Client: The target is a DUF6941 family protein from Rhodococcus: MIVTGAFLADDATAVNGKLYVWGGVLTSFTRPTPTAPSEITPMLVVLTQAEDGDTTGTVPIEIHGPDGNVQRGNLPVPEITRTGTRSGFFFARVSFHVPQDGRYSIVVGSVSIPVEIDTNTD

The starting design is a 65-residue minibinder: SLTIKERLKIVFKEAEKKGISGYQPIVLMIPGIDTAMVQNLKSEKDRKIVEELLRKQGFKVVKPN

Co-folded model of the target and the binder:
Amino acid sequence: MIVTGAFLADDATAVNGKLYVWGGVLTSFTRPTPTAPSEITPMLVVLTQAEDGDTTGTVPIEIHGPDGNVQRGNLPVPEITRTGTRSGFFFARVSFHVPQDGRYSIVVGSVSIPVEIDTNTD
Amino acid sequence: SLTIKERLKIVFKEAEKKGISGYQPIVLMIPGIDTAMVQNLKSEKDRKIVEELLRKQGFKVVKPN
Repeated sequence: MIVTGAFLADDATAVNGKLYVWGGVLTSFTRPTPTAPSEITPMLVVLTQAEDGDTTGTVPIEIHGPDGNVQRGNLPVPEITRTGTRSGFFFARVSFHVPQDGRYSIVVGSVSIPVEIDTNTD
Repeated sequence: SLTIKERLKIVFKEAEKKGISGYQPIVLMIPGIDTAMVQNLKSEKDRKIVEELLRKQGFKVVKPN
């Protein structure tokens, strides 16, 4: 399974095999205080290409924080995305911890999404 | 009716009240399907607590791998 693109949005859905996205592309989140909310829950949209004979059921995800900490996981890939086509997509609402302001990097397979977390001081 | 995002906020808030915080991505398999998976949580006891909070919010919980 090859990840050919990835981005964050407010929401996503599929109708008749076509992707619909609202509020994309997100590159930053602003919060009222440096510690609240401590989680963000964007919609992650992943663009994929299946490889010949590919039976991979997951795509690795890592969240690299400004302090060097890394959150690790795997995104389950829907069966329809894994089979029947050589190009595709999937999406999932991903929640990740953002304990401090700064630059985060979300790595989906080999694709990196920069995300800036900041605080509105005014 | 609460959205998935609103239900996840409740789960995170309740987990924080129980002293569970940190780096824990919860991955939903497909938007519109209320399935959740807890990852990146070192304590098995804490993971089971978060899983139960997810079930209380109507999520189907699956384990990694």

Where do they meet?

Consultant: Mostly along the target's strands. The binder's first strand pairs with the backbone of target Ser95 and touches Leu75 and Pro76. Its second strand lies against target Gly73 and Asn74, and its first helix faces target Glu39 and Arg93. All structures and outcomes here are computed predictions, and none has been measured.

Client: Round one swaps a proline in the binder's first strand, P25I. What happens?

Consultant: Predicted binding is stronger, and this becomes the baseline. Pro25 only grazes target Ser95, whereas Ile25 forms a backbone hydrogen bond with it. Proline lacks an amide hydrogen, so replacing it probably helps the strands pair. The binder also shifts: its Phe12 and Tyr23 reach target His97, while its Ile30 leaves target Pro78.

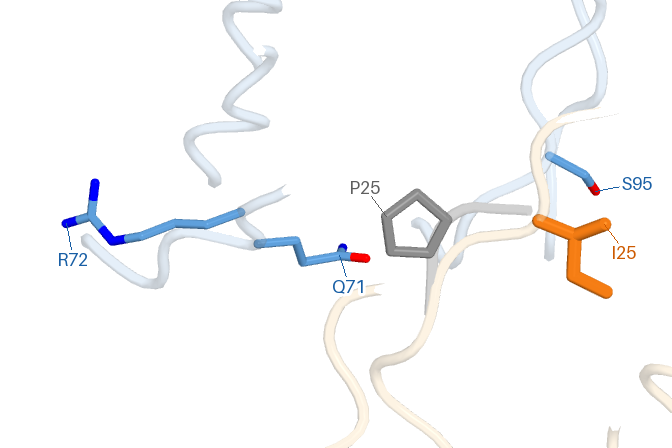
P25I near target Gln71, Arg72 and Ser95, with the old side chain gray, the new one orange and target residues blue. These views use one predicted model apiece and draw its polar contacts as dashes; a bond that most other predictions lack is treated as absent in the text.

Client: What about G22Y, in the loop before that strand?

Consultant: Predicted affinity is essentially unchanged, so Gly22 stays. Both residues hydrogen bond to target His97 through their backbone. The tyrosine adds contacts with target Asn69, Gln71 and Pro99, but covering that fairly polar patch seems to earn little.

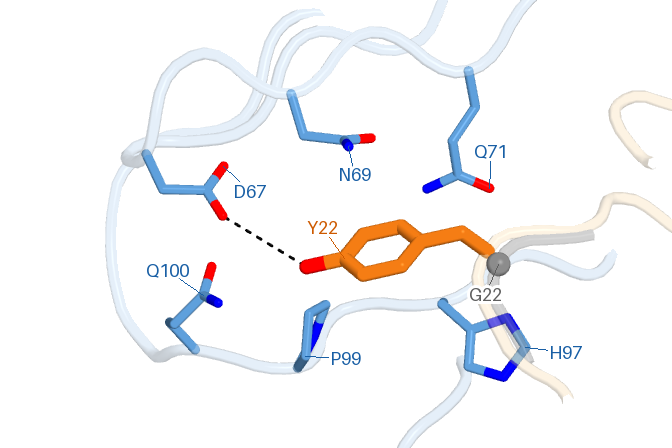
G22Y with target Asn69, Gln71, His97 and Pro99.

Client: And N40A, in the loop after the second strand?

Consultant: It is predicted to be harmless, with no gain worth keeping. Binder Asn40 touches target Gln71 and hydrogen bonds to the backbone of Arg72. Alanine retains only the Gln71 contact, which suggests that bond is dispensable here.

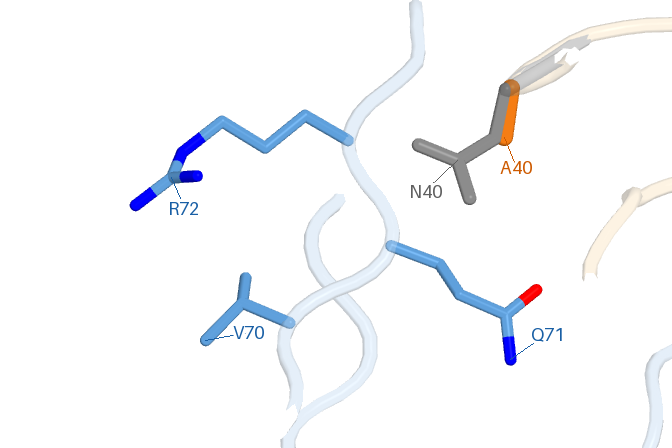
N40A beside target Val70, Gln71 and Arg72.

Client: How does I26Y do in the first strand?

Consultant: It comes out behind in the prediction and is dropped. Binder Ile26 rests on target Val94. Tyrosine reaches Ile61 and Leu75 as well, but binder Tyr23 loses its backbone bond to target His97. A large ring with a polar tip may sit awkwardly in this hydrophobic patch, despite touching more of it.

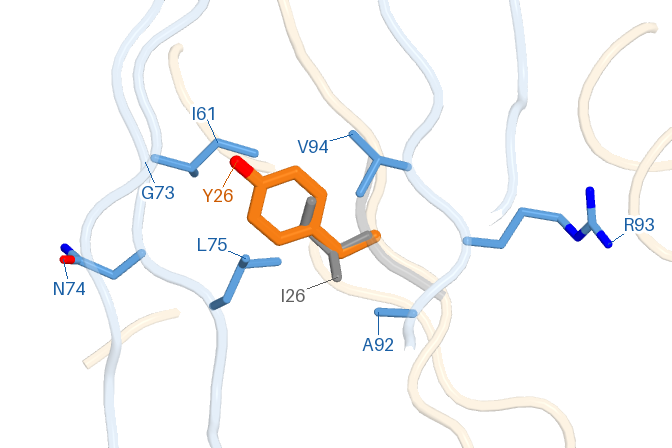
I26Y among target Ile61, Leu75 and Val94.

Client: Back in the loop, what does Y23I do?

Consultant: Predicted affinity falls, so the baseline holds. Binder Tyr23 lies against target His97 and bonds to it through the backbone, while isoleucine merely brushes Ser95, Phe96 and His97. Binder Phe12 and Gly22 lose hold of His97 too, so the tyrosine appears to support its neighbors.

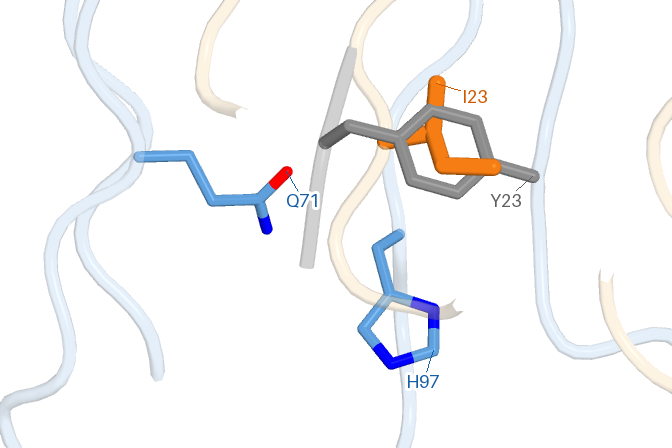
Y23I with target Gln71 and His97.

Client: What comes of pairing E16K in the helix with Q39R in the second strand?

Consultant: Predicted binding is far weaker, and both are discarded. Binder Glu16 has no lasting target contact, but Gln39 sits against target Gly73 and Asn74, hydrogen bonding to the latter's backbone. The variant cannot be placed reliably on the target. Losing that fit or adding positive charge could be responsible, but neither swap can be singled out.

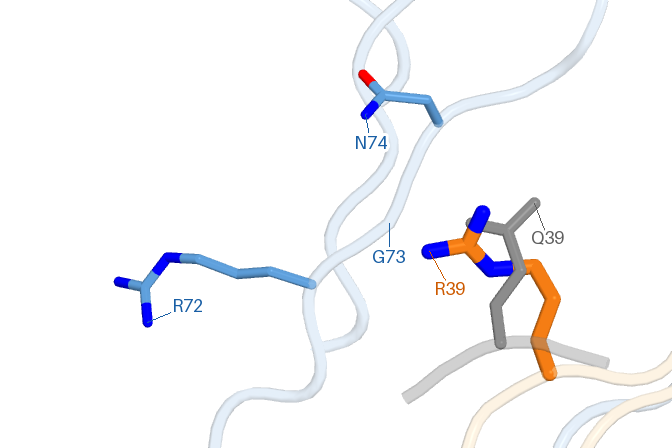
Q39R beside target Arg72, Gly73 and Asn74.

Client: And L28Q, in the first strand?

Consultant: That design is predicted to bind better and takes over as the baseline. Binder Leu28 simply leans on target Pro76. Glutamine keeps that contact, reaches Ala92 and hydrogen bonds to the Pro76 backbone. Its amide probably satisfies an exposed backbone group, which leucine cannot do.

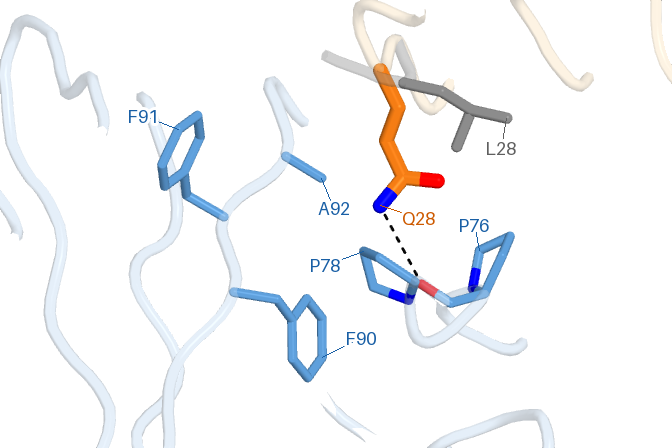
L28Q with target Pro76, Phe91 and Ala92.

Client: How do K9R and E16D fare together in the helix?

Consultant: Predicted affinity rises, and both carry forward. Binder Lys9 hardly reaches target Glu39, whereas Arg9 forms a salt bridge with it and rests against Pro37. Asp16 hydrogen bonds to target Ser38, where Glu16 had no steady partner, though binder Ile26 slips off target Val94. Either swap could supply the gain, since each gives the helix a polar link to this target loop.

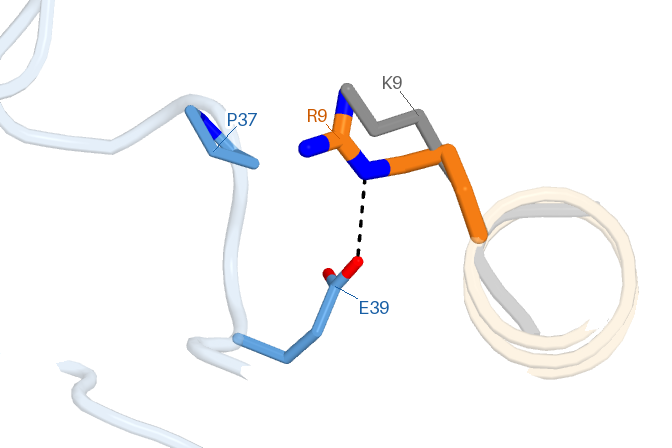
K9R facing target Pro37 and Glu39.

Client: What does Y23I do on this baseline?

Consultant: It comes out far behind in the prediction, so Tyr23 remains. The backbone at binder position 23 now bonds to target Ser95 instead of His97. Binder Phe12 leaves His97, and Arg9 loses its salt bridge. New contacts, such as binder Leu8 with target Thr41, apparently cannot compensate.

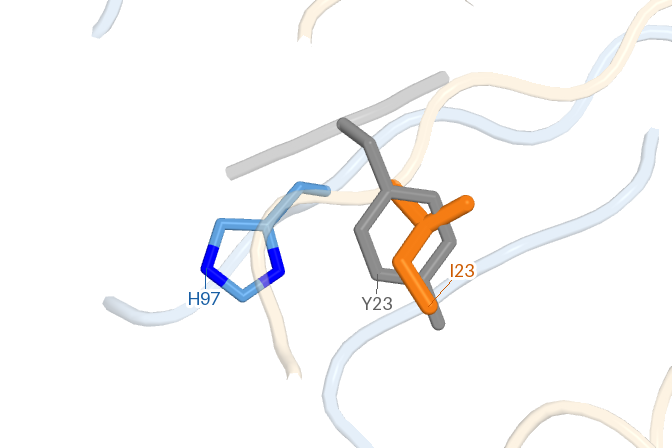
Y23I next to target His97.

Client: And a small polar residue there, Y23T?

Consultant: Predicted binding is much weaker, and the swap is rejected. Threonine gives up target His97 and just skims Ser95. Binder Phe12 and Ser21 also lose His97, and Asp16 loses target Ser38. Isoleucine and threonine both branch close to the backbone and lack a ring, so tyrosine's shape probably matters more than polarity alone.

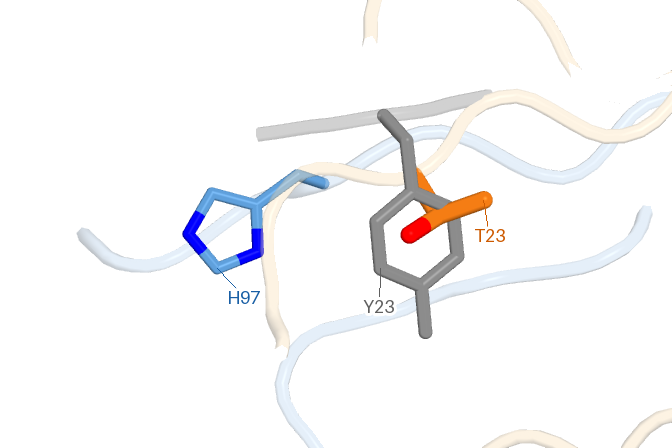
Y23T next to target His97.

Client: What about G22R, one position earlier?

Consultant: It is predicted to be very harmful and is set aside. Binder Gly22 has its backbone bond to target His97, but with arginine no dependable bound arrangement emerges. Tyrosine is tolerated here, so size alone is an unlikely cause. Charge may matter, though there are no contacts to confirm it.

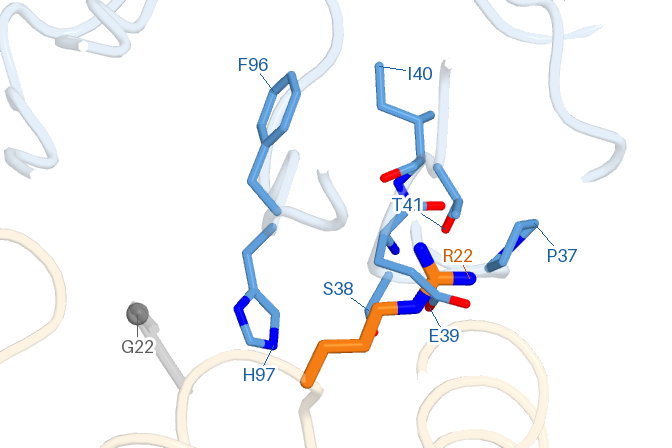
G22R laid onto the earlier design's pose, near target Glu39, Phe96 and His97.

Client: How does Q24I turn out, early in the first strand?

Consultant: It comes out ahead in the prediction, giving a new baseline. Binder Gln24 touches target Phe96, while isoleucine settles against Ile63, Gln71 and Arg72. Isoleucine favors strands, and it probably suits target Ile63 and the carbon stems of the other two better than an amide does.

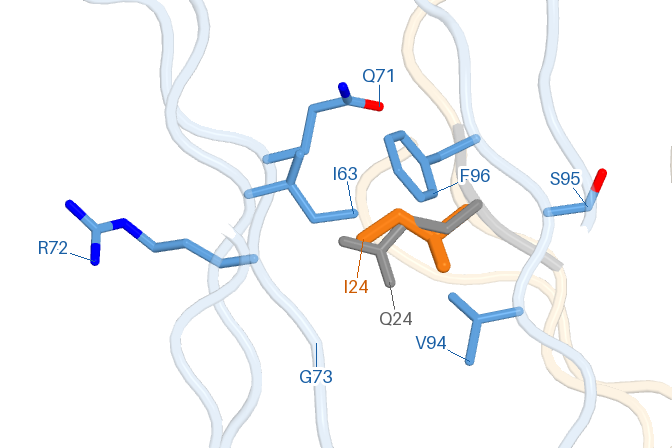
Q24I among target Ile63, Gln71, Arg72 and Phe96.

Client: And L8V, in the helix?

Consultant: Predicted binding stays about level, and Leu8 is retained. Either side chain makes only glancing contact with target Thr41 and Ser95. Binder Lys5 loses target Arg93, and Ser21 and Gly22 lose His97, at no clear cost, which the contacts do not explain.

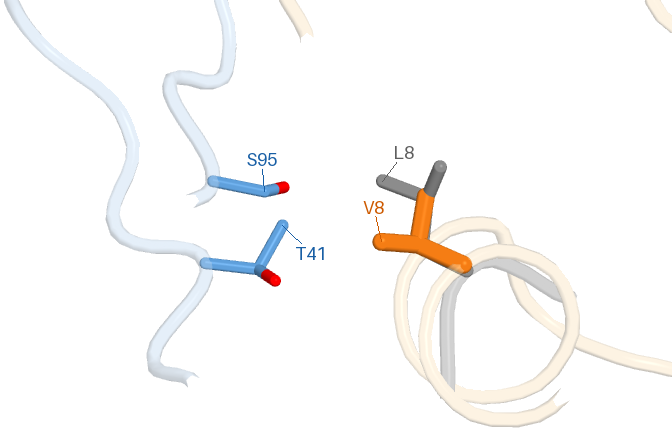
L8V near target Thr41 and Ser95.

Client: What happens when G22Y is combined with N40V?

Consultant: The pair is predicted to bind worse, so neither is adopted. Binder Tyr22 keeps the backbone bond to target His97 and adds contact with Pro99. Val40 still touches target Gln71 but loses Asn40's contact and hydrogen bond with Arg72, and binder Ile24 leaves Arg72 too. That may be the cost, but G22Y and N40A were each neutral on an earlier baseline, so the blame is uncertain.

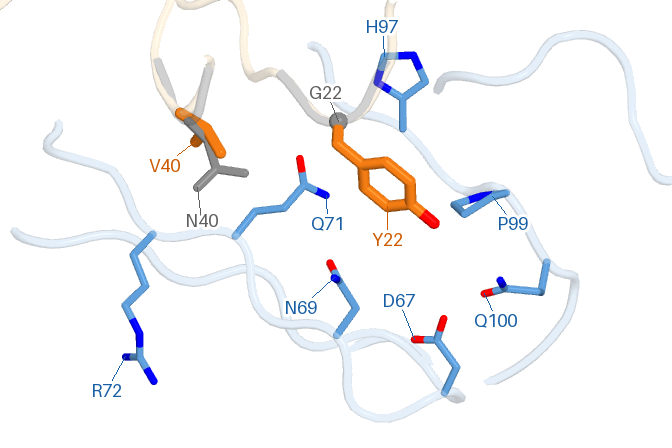
G22Y and N40V with target Gln71, Arg72, His97 and Pro99.

Client: What about P31A, in the loop after the first strand?

Consultant: It is predicted to be helpful and joins the baseline. Neither proline nor alanine steadily touches the target here, but binder Gln28 gains a hydrogen bond to the backbone of target Phe91. Removing the rigid proline may let the end of the strand adjust.

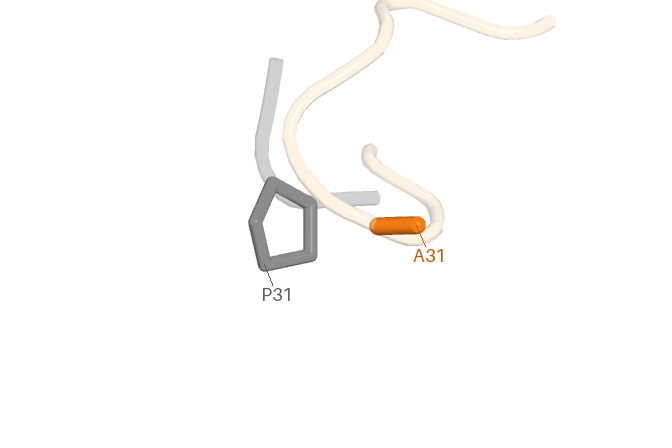
P31A, with no target residue close enough to be drawn.

Client: And R9H, in the helix?

Consultant: Predicted affinity hardly moves, so Arg9 stays. Histidine still touches target Pro37 and Glu39, with a hydrogen bond to Glu39 replacing the salt bridge. A full positive charge seems unnecessary there.

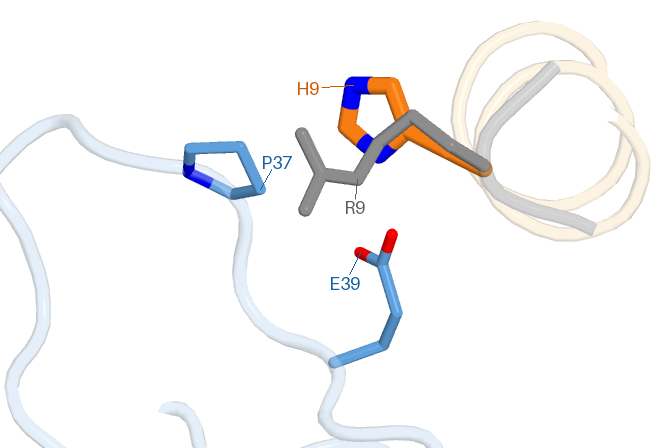
R9H facing target Pro37 and Glu39.

Client: Which design is best overall?

Consultant: The one carrying K9R, E16D, Q24I, P25I, L28Q and P31A. It is predicted to bind far better than the start, with a confidently modelled interface. Its sequence is: SLTIKERLRIVFKEADKKGISGYIIIVQMIAGIDTAMVQNLKSEKDRKIVEELLRKQGFKVVKPN

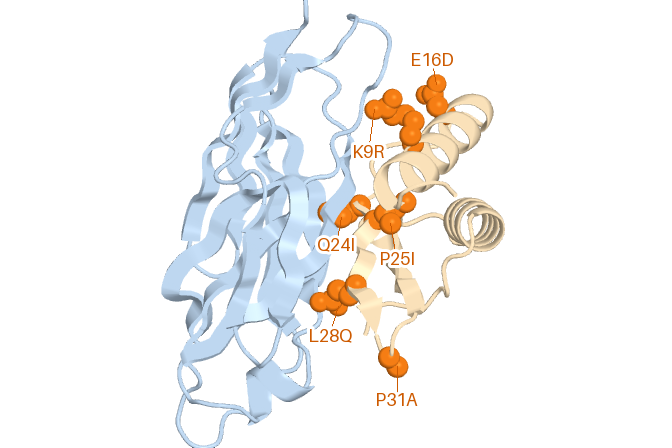
The final complex, with the target pale blue, the binder pale orange and side chains that differ from the start as orange spheres.

Client: So what does this target want from a binder?

Consultant: The predictions favor a strand that pairs with its backbone, with binder Ile25 bonding to target Ser95 and Val27 to Arg93. Along that strand they favor isoleucine at 24, against target Ile63, and at 26, against Leu75. At 28 they favor a glutamine that can hydrogen bond to the backbones of target Pro76 and Phe91.

Around target His97, they favor keeping binder Tyr23, flanked by Phe12 and the backbone of Gly22. Binder position 9 suits a hydrogen bond donor that reaches target Glu39, either arginine or histidine. Asp16 arrives with Arg9, but its bond to target Ser38 is absent from the final model, so its own value is unclear. On the second strand, binder Met37 covers target Pro76 and Gln39 bonds to the Asn74 backbone.

The predictions argue against proline at binder positions 25 and 31, isoleucine or threonine at 23, tyrosine at 26 and arginine at 22. They also disfavor E16K with Q39R and G22Y with N40V, though only as pairs. Extra contact alone is no guide: the modelled gains mostly come with backbone hydrogen bonds and side chains that match the surface they meet.